Substitutions in a minibinder against bacterial glutathione peroxidase

Target, bacterial glutathione peroxidase: MTTLHDFTATTLDGREQPLSAYAGKVVLVVNTASQCGFTPQYEGLEQLWRDFKQEGFVVLGFPCDQFGHQEPGTEEEIADFCSRNYGVTFPMFEKVDVNGPGAHPLWAWLRGERSGVMGDAIKWNFTKFLVGRDGRVIRRFAPRTAPAQLAGSIESALAHDEAPGHVG

Starting binder: NEGEETPKSKIEIKILMKLDKILKMLEAIGEESPKVKKAIKIVKRLIFIAGKIFYQQDLAEMQ

In silico complex, binder last:
Amino acid sequence: MTTLHDFTATTLDGREQPLSAYAGKVVLVVNTASQCGFTPQYEGLEQLWRDFKQEGFVVLGFPCDQFGHQEPGTEEEIADFCSRNYGVTFPMFEKVDVNGPGAHPLWAWLRGERSGVMGDAIKWNFTKFLVGRDGRVIRRFAPRTAPAQLAGSIESALAHDEAPGHVG
Amino acid sequence: NEGEETPKSKIEIKILMKLDKILKMLEAIGEESPKVKKAIKIVKRLIFIAGKIFYQQDLAEMQ
Repeated sequence: MTTLHDFTATTLDGREQPLSAYAGKVVLVVNTASQCGFTPQYEGLEQLWRDFKQEGFVVLGFPCDQFGHQEPGTEEEIADFCSRNYGVTFPMFEKVDVNGPGAHPLWAWLRGERSGVMGDAIKWNFTKFLVGRDGRVIRRFAPRTAPAQLAGSIESALAHDEAPGHVG
Repeated sequence: NEGEETPKSKIEIKILMKLDKILKMLEAIGEESPKVKKAIKIVKRLIFIAGKIFYQQDLAEMQ
């Protein structure tokens, strides 16, 4: 069975990052844009990251220019924007396509993994996918859903994967 | 559940997607024309403003 951990993505600074590095963590995967009316969501995403990172949570941001051409810049410009305007410290990746034949394999997989109500295509900037510690997609959240509204789902995902057992 | 598209959310995203379709059509015509270039700037601004309004309304409703 394919999970998040079977994919590799390129960081903003151009390094190949196997997503197996996030095994055992609850992961929020988000497509982002710097020039969107939803761009203030970076503040809430950073807050979720800071609130939960010590419990095994991480946010992965993927810049995408496919919606309104609202991420036109280079990776260097994107990194600068995120740092200077929103103090983003969670992992950011190279700009990707999320729809169409050129979509990054991770995003093609995410779209296909939600059975039921999530639909196939990514509809706008700041679509979110919550992924469990086992790399399976738990839920998809709509573009305009504020990050703070995800806190309960994140807490539930973190608690499910902390069952007592052998400490490694 | 939370995060699912509500009827309001679907309408708002549909508006943004239609504006984006117009933007793509203008770009296909050609950015060399001064009138087309101006129309592209206007549509990009409308997409930004609409998104901002939609998100701000959602935040206000959350209280």

All structures and binding effects described here are inferred by computation, not observed in experiments.

1. Problem: Is E12Q/Y55W predicted to leave the starting binder's affinity unchanged? Solution: No, predicted binding goes up. On the binder's second helix, Trp55 keeps tyrosine's contacts with target Phe38, Gln41 and Ala146 and adds Pro40, so the broader ring probably covers this largely nonpolar patch better. On the first helix, Gln12 trades a salt bridge to target Arg144 for a hydrogen bond. Neither substitution can be credited alone. This candidate becomes the incumbent, the design each later candidate builds on until one beats it.

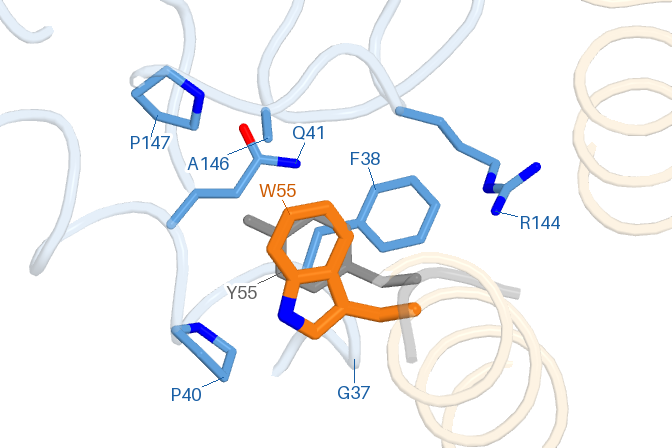
Y55W beside target Phe38, Pro40, Gln41 and Ala146, with the old side chain gray, the new one orange and target residues blue. Here and below, any dashes link polar atoms that lie close in one sampled model; a bond that most other predictions lack is treated as absent in the text.

2. Problem: Does I47Q/F54W/D58L represent an improvement in predicted binding? Solution: No, a regression, and the incumbent stays. In the second helix, polar Gln47 still meets target Trp124 but loses isoleucine's contact with Gly68. Leu58 rests against target Arg144 without aspartate's salt bridge, while Trp54 preserves a backbone hydrogen bond to that arginine. Either loss could contribute.

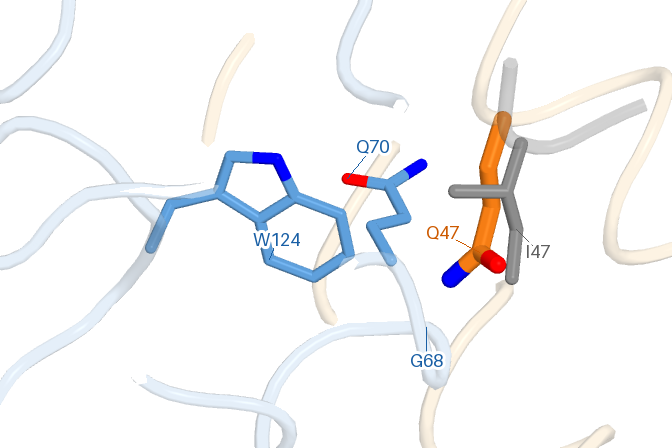
I47Q near target Gly68, Gln70 and Trp124.

3. Problem: If you tried N1I/K10E/L16W, what outcome would you anticipate? Solution: A steep decline in predicted binding, with no reliable bound structure, so the candidate is dropped. Binder Asn1 had a backbone hydrogen bond to target Arg140, and Lys10 had no steady partner. Leu16, in the first helix, sat against target Phe38 and Trp124, where tryptophan may be too bulky, though its effect is not isolated.

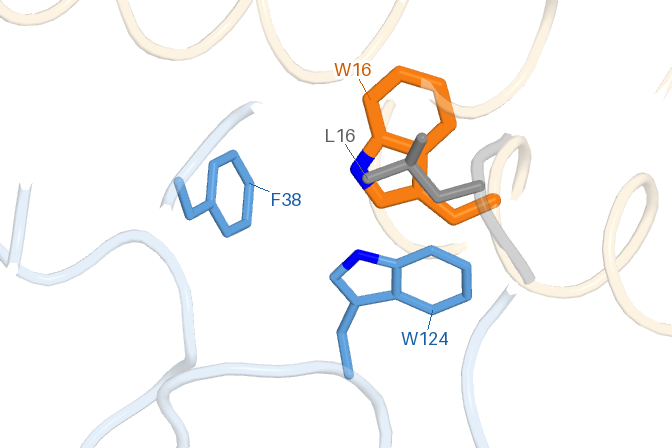
L16W, laid onto the earlier design's pose, with target Phe38 and Trp124.

4. Problem: Assess whether G51T/W55I is likely to gain or lose affinity. Solution: It is predicted to lose a great deal, and is discarded. The model cannot place it with confidence. Binder Gly51 only grazed target Gly37 and Phe38, and Trp55 covered the patch around Pro40. Isoleucine probably cannot replace that broad ring, and both new residues branch close to the backbone, which helices tend to disfavor.

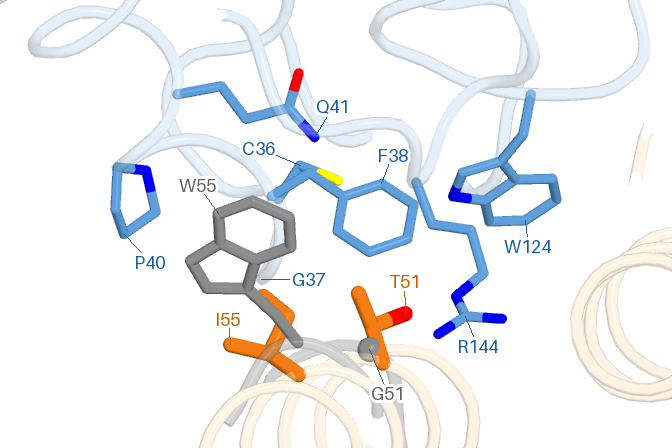
G51T/W55I with target Gly37, Phe38, Pro40 and Gln41.

5. Problem: With E2A/F48Y/G51E, would the binder be expected to hold the target more firmly? Solution: Yes, more firmly in the prediction, making this the new incumbent. Where glycine offered almost nothing, Glu51 lies against target Cys36, Gly37, Phe38 and Trp124, and hydrogen-bonds to Gln70, Trp124 and the Gly37 backbone. Its carboxylate seems well suited to these donors. Binder Tyr48 adds target Gly37 to phenylalanine's contacts with Gln35 and Cys36. In the binder's opening loop, Ala2 touches target Gln149, replacing a backbone bond to Ala142. Glu51 is the likeliest contributor, but all three changed together.

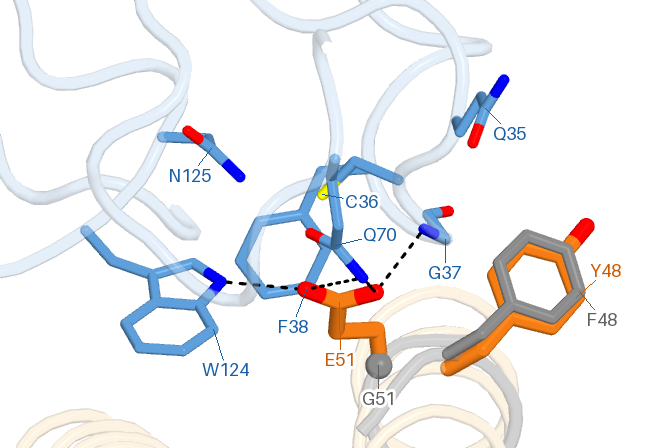
G51E/F48Y among target Gln35, Cys36, Gly37, Phe38, Gln70 and Trp124.

6. Problem: Does K24Y/W55Y/D58S leave predicted binding unchanged? Solution: No, it falls sharply, no dependable pose emerges, and the incumbent stands. The candidate removes binder Lys24, which hydrogen-bonded to the backbone of target Gln66, shrinks the ring facing target Phe38, and gives up the salt bridge from Asp58 to target Arg144. This result cannot apportion the blame.

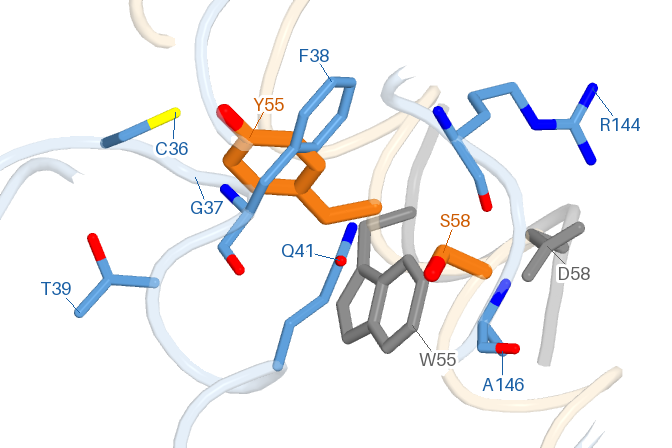
W55Y/D58S, laid onto the earlier design's pose, near target Phe38, Gln41, Arg144 and Ala146.

7. Problem: Is Q12E an improvement in modelled binding? Solution: No; it is about the same, so Gln12 is kept. Glutamate restores the salt bridge to target Arg144 in place of glutamine's hydrogen bond. Either polar partner appears adequate, which hints that Trp55 supplied the gain in candidate 1.

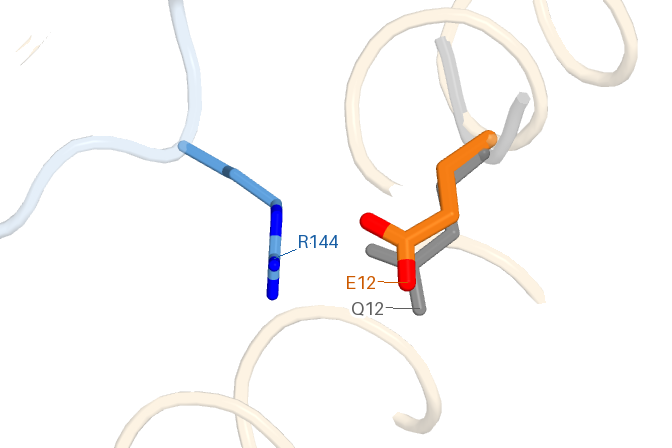
Q12E beside target Arg144.

8. Problem: What would you anticipate from D58S alone? Solution: A large improvement in predicted binding, and a new incumbent. Ser58 gives up the salt bridge to target Arg144, stays against that residue and hydrogen-bonds to its backbone. Binder Phe54 also gains contact with target Phe38. A small hydroxyl side chain may let the second helix settle more snugly. The failure of candidate 6 therefore probably arose from its other substitutions.

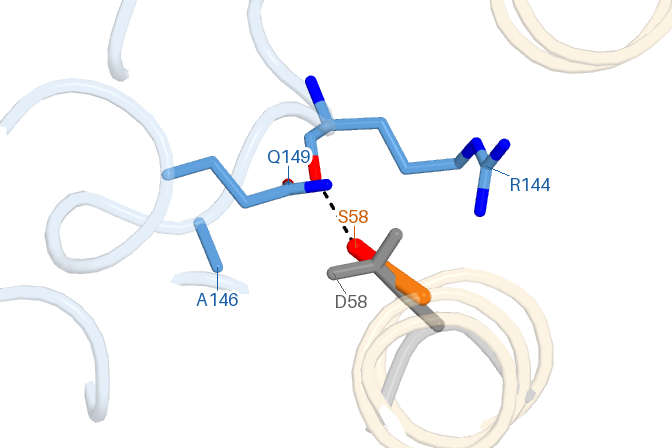
D58S with target Arg144, Ala146 and Gln149.

9. Problem: Is E5L/K8L/L16V likely to gain or lose affinity? Solution: It is predicted to lose affinity and is set aside. Shorter Val16 keeps target Trp124 but no longer reaches Phe38, and binder Ile13 loses Phe38 too. Loop residue 5 shifts from target Ala142 to Val117, while position 8 has no steady partner before or after. Poorer coverage of the aromatic surface is a plausible cause.

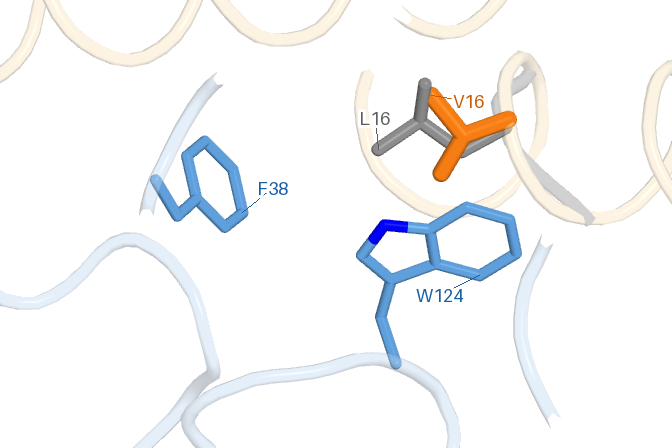
L16V facing target Phe38 and Trp124.

10. Problem: Would K44Y/S58W give a firmer predicted hold on the target? Solution: No, a far weaker one, with no credible bound arrangement, so it is rejected. Binder Lys44 only brushed target His69, whereas Ser58 bonded to the backbone of target Arg144. Tryptophan removes that hydroxyl and may crowd the site, although Tyr44 could share responsibility.

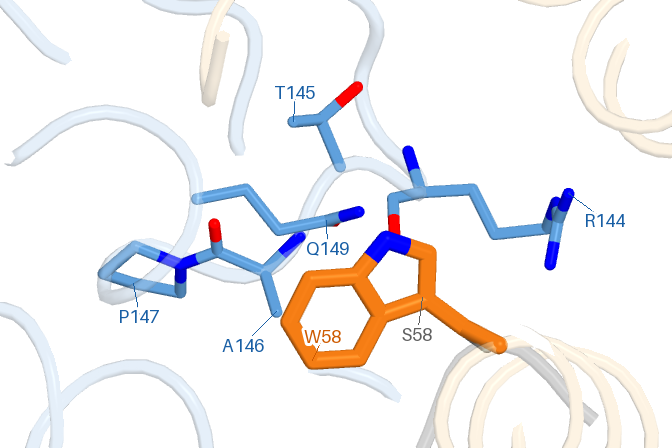
S58W, laid onto the earlier design's pose, near target Arg144, Ala146 and Gln149.

11. Problem: Does A2E/S9Q/Q57E leave modelled binding unchanged? Solution: Yes, essentially, and the incumbent remains. Binder Glu2 and Gln9 turn glancing contacts into fuller ones with target Arg139 and Arg144, respectively, while position 57 still only skims Arg144. Binder Glu51 loses packing against target Trp124, and Trp55 against Pro40. These shifts may cancel, or may simply matter little.

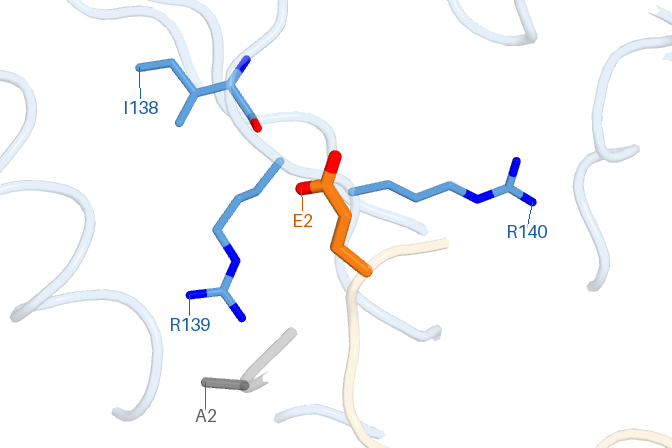
A2E near target Ile138, Arg139 and Arg140, with the old binder laid onto the new pose.

12. Problem: Does K8Y/E51N improve predicted binding? Solution: No, it is a severe regression and is not kept. Binder position 8 still has no steady contact. Shorter, neutral Asn51 retains the hydrogen bond to target Trp124 but loses those to Gln70 and the Gly37 backbone, along with packing on Cys36. Binder Leu16 and Phe54 also slip off target Phe38. The thinner polar network probably explains much of the loss.

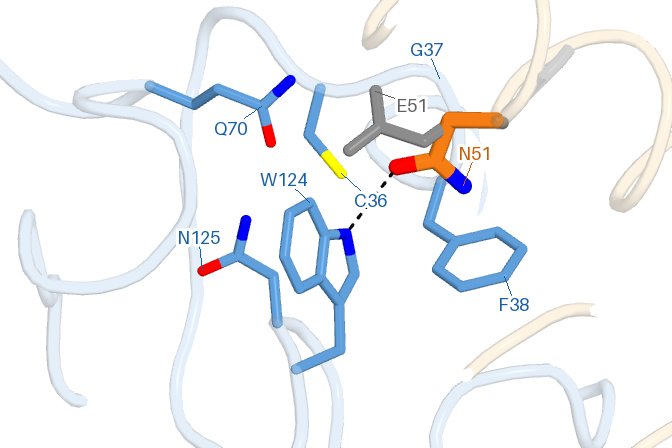
E51N among target Cys36, Gly37, Phe38, Gln70 and Trp124.

13. Problem: If you tried S9D/E51D, what would you expect? Solution: A decline in predicted binding, leaving the incumbent in place. Asp51 keeps all of glutamate's target partners, and Asp9, in the first helix, gains a salt bridge to target Arg144, so the substituted residues' contacts do not explain the result. Binder Ile13 and Leu16 both lose target Phe38, perhaps because the shorter acid alters how the binder sits.

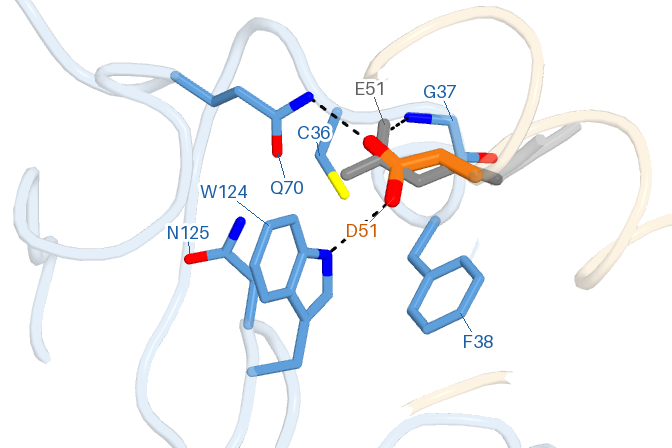
E51D with target Cys36, Gly37, Phe38, Gln70 and Trp124.

14. Problem: Assess whether K24L is likely to gain or lose affinity. Solution: A heavy loss is predicted, so Lys24 stays. From the binder's first helix, lysine hydrogen-bonds to the backbone of target Gln66. Leucine has no donor in its side chain and finds no lasting contact. Binder Ile13 also loses target Phe38, and Ser58 its packing on Arg144, suggesting that the lysine helps position the whole binder.

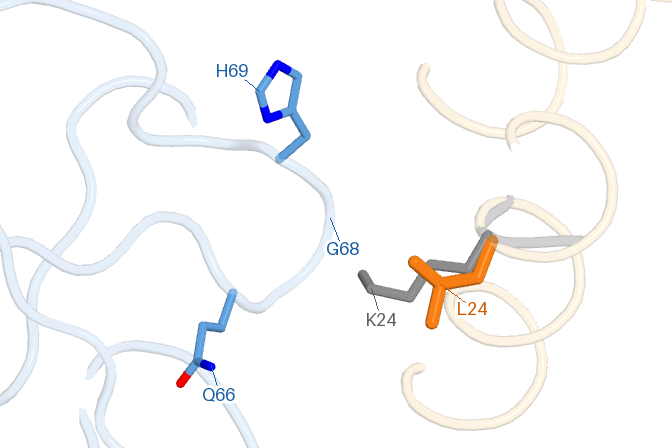
K24L near target Gln66, Gly68 and His69.

15. Problem: With Q12E/Y48F/E51G, would the binder be expected to grip more firmly? Solution: No, less firmly in the prediction, and these reversions are dropped. Binder Glu12 regains its salt bridge to target Arg144, and Phe48 matches tyrosine's contacts. Gly51, however, loses the whole hydrogen-bond network and merely grazes target Gly37 and Phe38. Since Q12E alone made little difference earlier, position 51 is the main suspect.

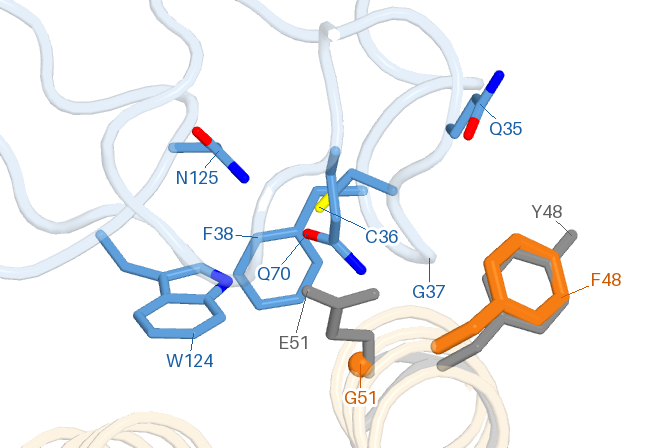
E51G/Y48F beside target Gln35, Cys36, Gly37, Phe38, Gln70 and Trp124.

16. Problem: Does E51F leave predicted binding unchanged? Solution: No, it drops steeply, no trustworthy complex is modelled, and Glu51 is retained. Phenylalanine cannot reproduce the hydrogen bonds to target Gly37, Gln70 and Trp124, and its ring may not fit. Despite its aromatic neighbors, this site appears to favor a polar acceptor.

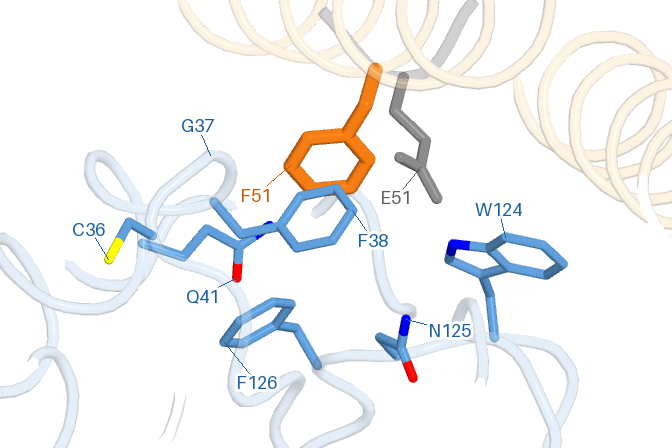
E51F with target Cys36, Gly37, Phe38 and Trp124.

17. Problem: Is E5M/Q12F/Q57I an improvement in computed binding? Solution: No, a regression, and the incumbent holds. Binder Met5 keeps glutamate's contact with target Ala142, and position 57 remains marginal. Phe12 lies against target Arg144 without glutamine's hydrogen bond, while binder Ile13 and Leu16 lose target Phe38. The arginine may prefer a polar partner at position 12, though this candidate does not isolate that.

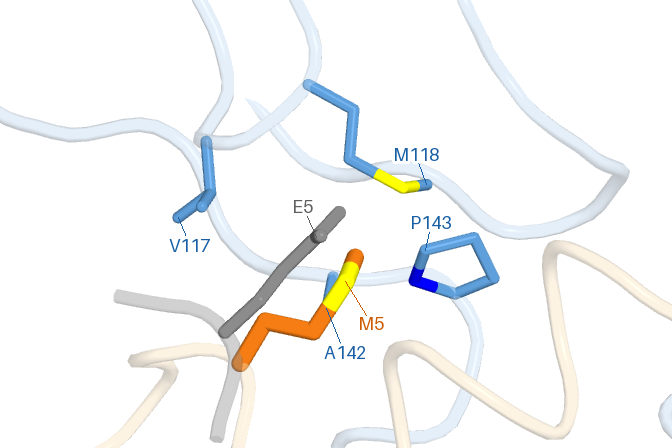
E5M near target Val117, Met118, Ala142 and Pro143.

18. Problem: What outcome would you anticipate for K14L/L16A/D20E? Solution: A large decline in predicted binding, so it is not adopted. Along the first helix, Leu14 makes fuller contact with target Met118, and Glu20 preserves aspartate's contacts with Phe67, Trp124 and the Gly68 backbone. Small Ala16 keeps Trp124 but loses Phe38, and binder Lys24 loses its bond to target Gln66. An underfilled position 16, a shift caused by the longer Glu20, or both could be responsible.

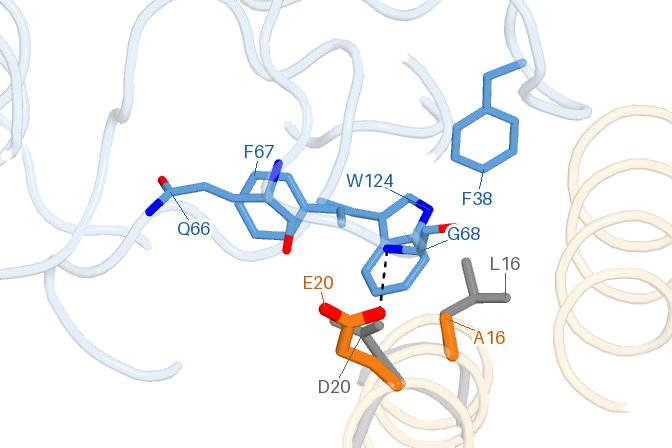
D20E/L16A with target Phe38, Gln66, Phe67, Gly68 and Trp124.

The best design overall is candidate 8, which carries E2A/E12Q/F48Y/G51E/Y55W/D58S and is predicted to bind far better than the start, with a confidently modelled interface.

Final binder: NAGEETPKSKIQIKILMKLDKILKMLEAIGEESPKVKKAIKIVKRLIYIAEKIFWQQSLAEMQ

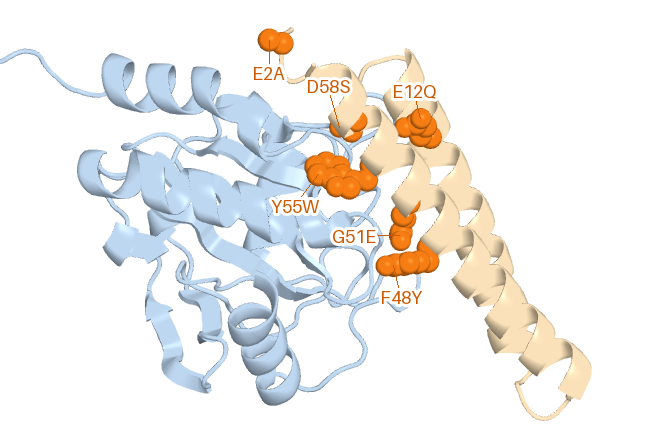
The final complex, with the target pale blue, the binder pale orange and side chains that differ from the start as orange spheres.

The predictions favor a binder that covers target Phe38 and Trp124 with well-sized nonpolar side chains. Binder Ile13, Leu16, Ile47 and Phe54 do this, with Trp55 extending over target Pro40, Gln41 and Ala146, and Tyr48 lying along Gln35 to Gly37. Candidates with a larger or smaller residue at 16, or a smaller one at 55, fare worse, though always alongside other substitutions.

Around that surface, the predictions favor precisely placed polar groups: glutamate at binder position 51 for target Gly37, Gln70 and Trp124, lysine at 24 for the Gln66 backbone, and a small serine at 58 for the Arg144 backbone. Binder Asp20 bonds to the target's Gly68 backbone, and position 12 accepts glutamine or glutamate. The changes to avoid are nonpolar replacements at 24 or 51, shortening Glu51, and probably bulk at 58. Extra salt bridges to target Arg144 bring no predicted gain in these candidates.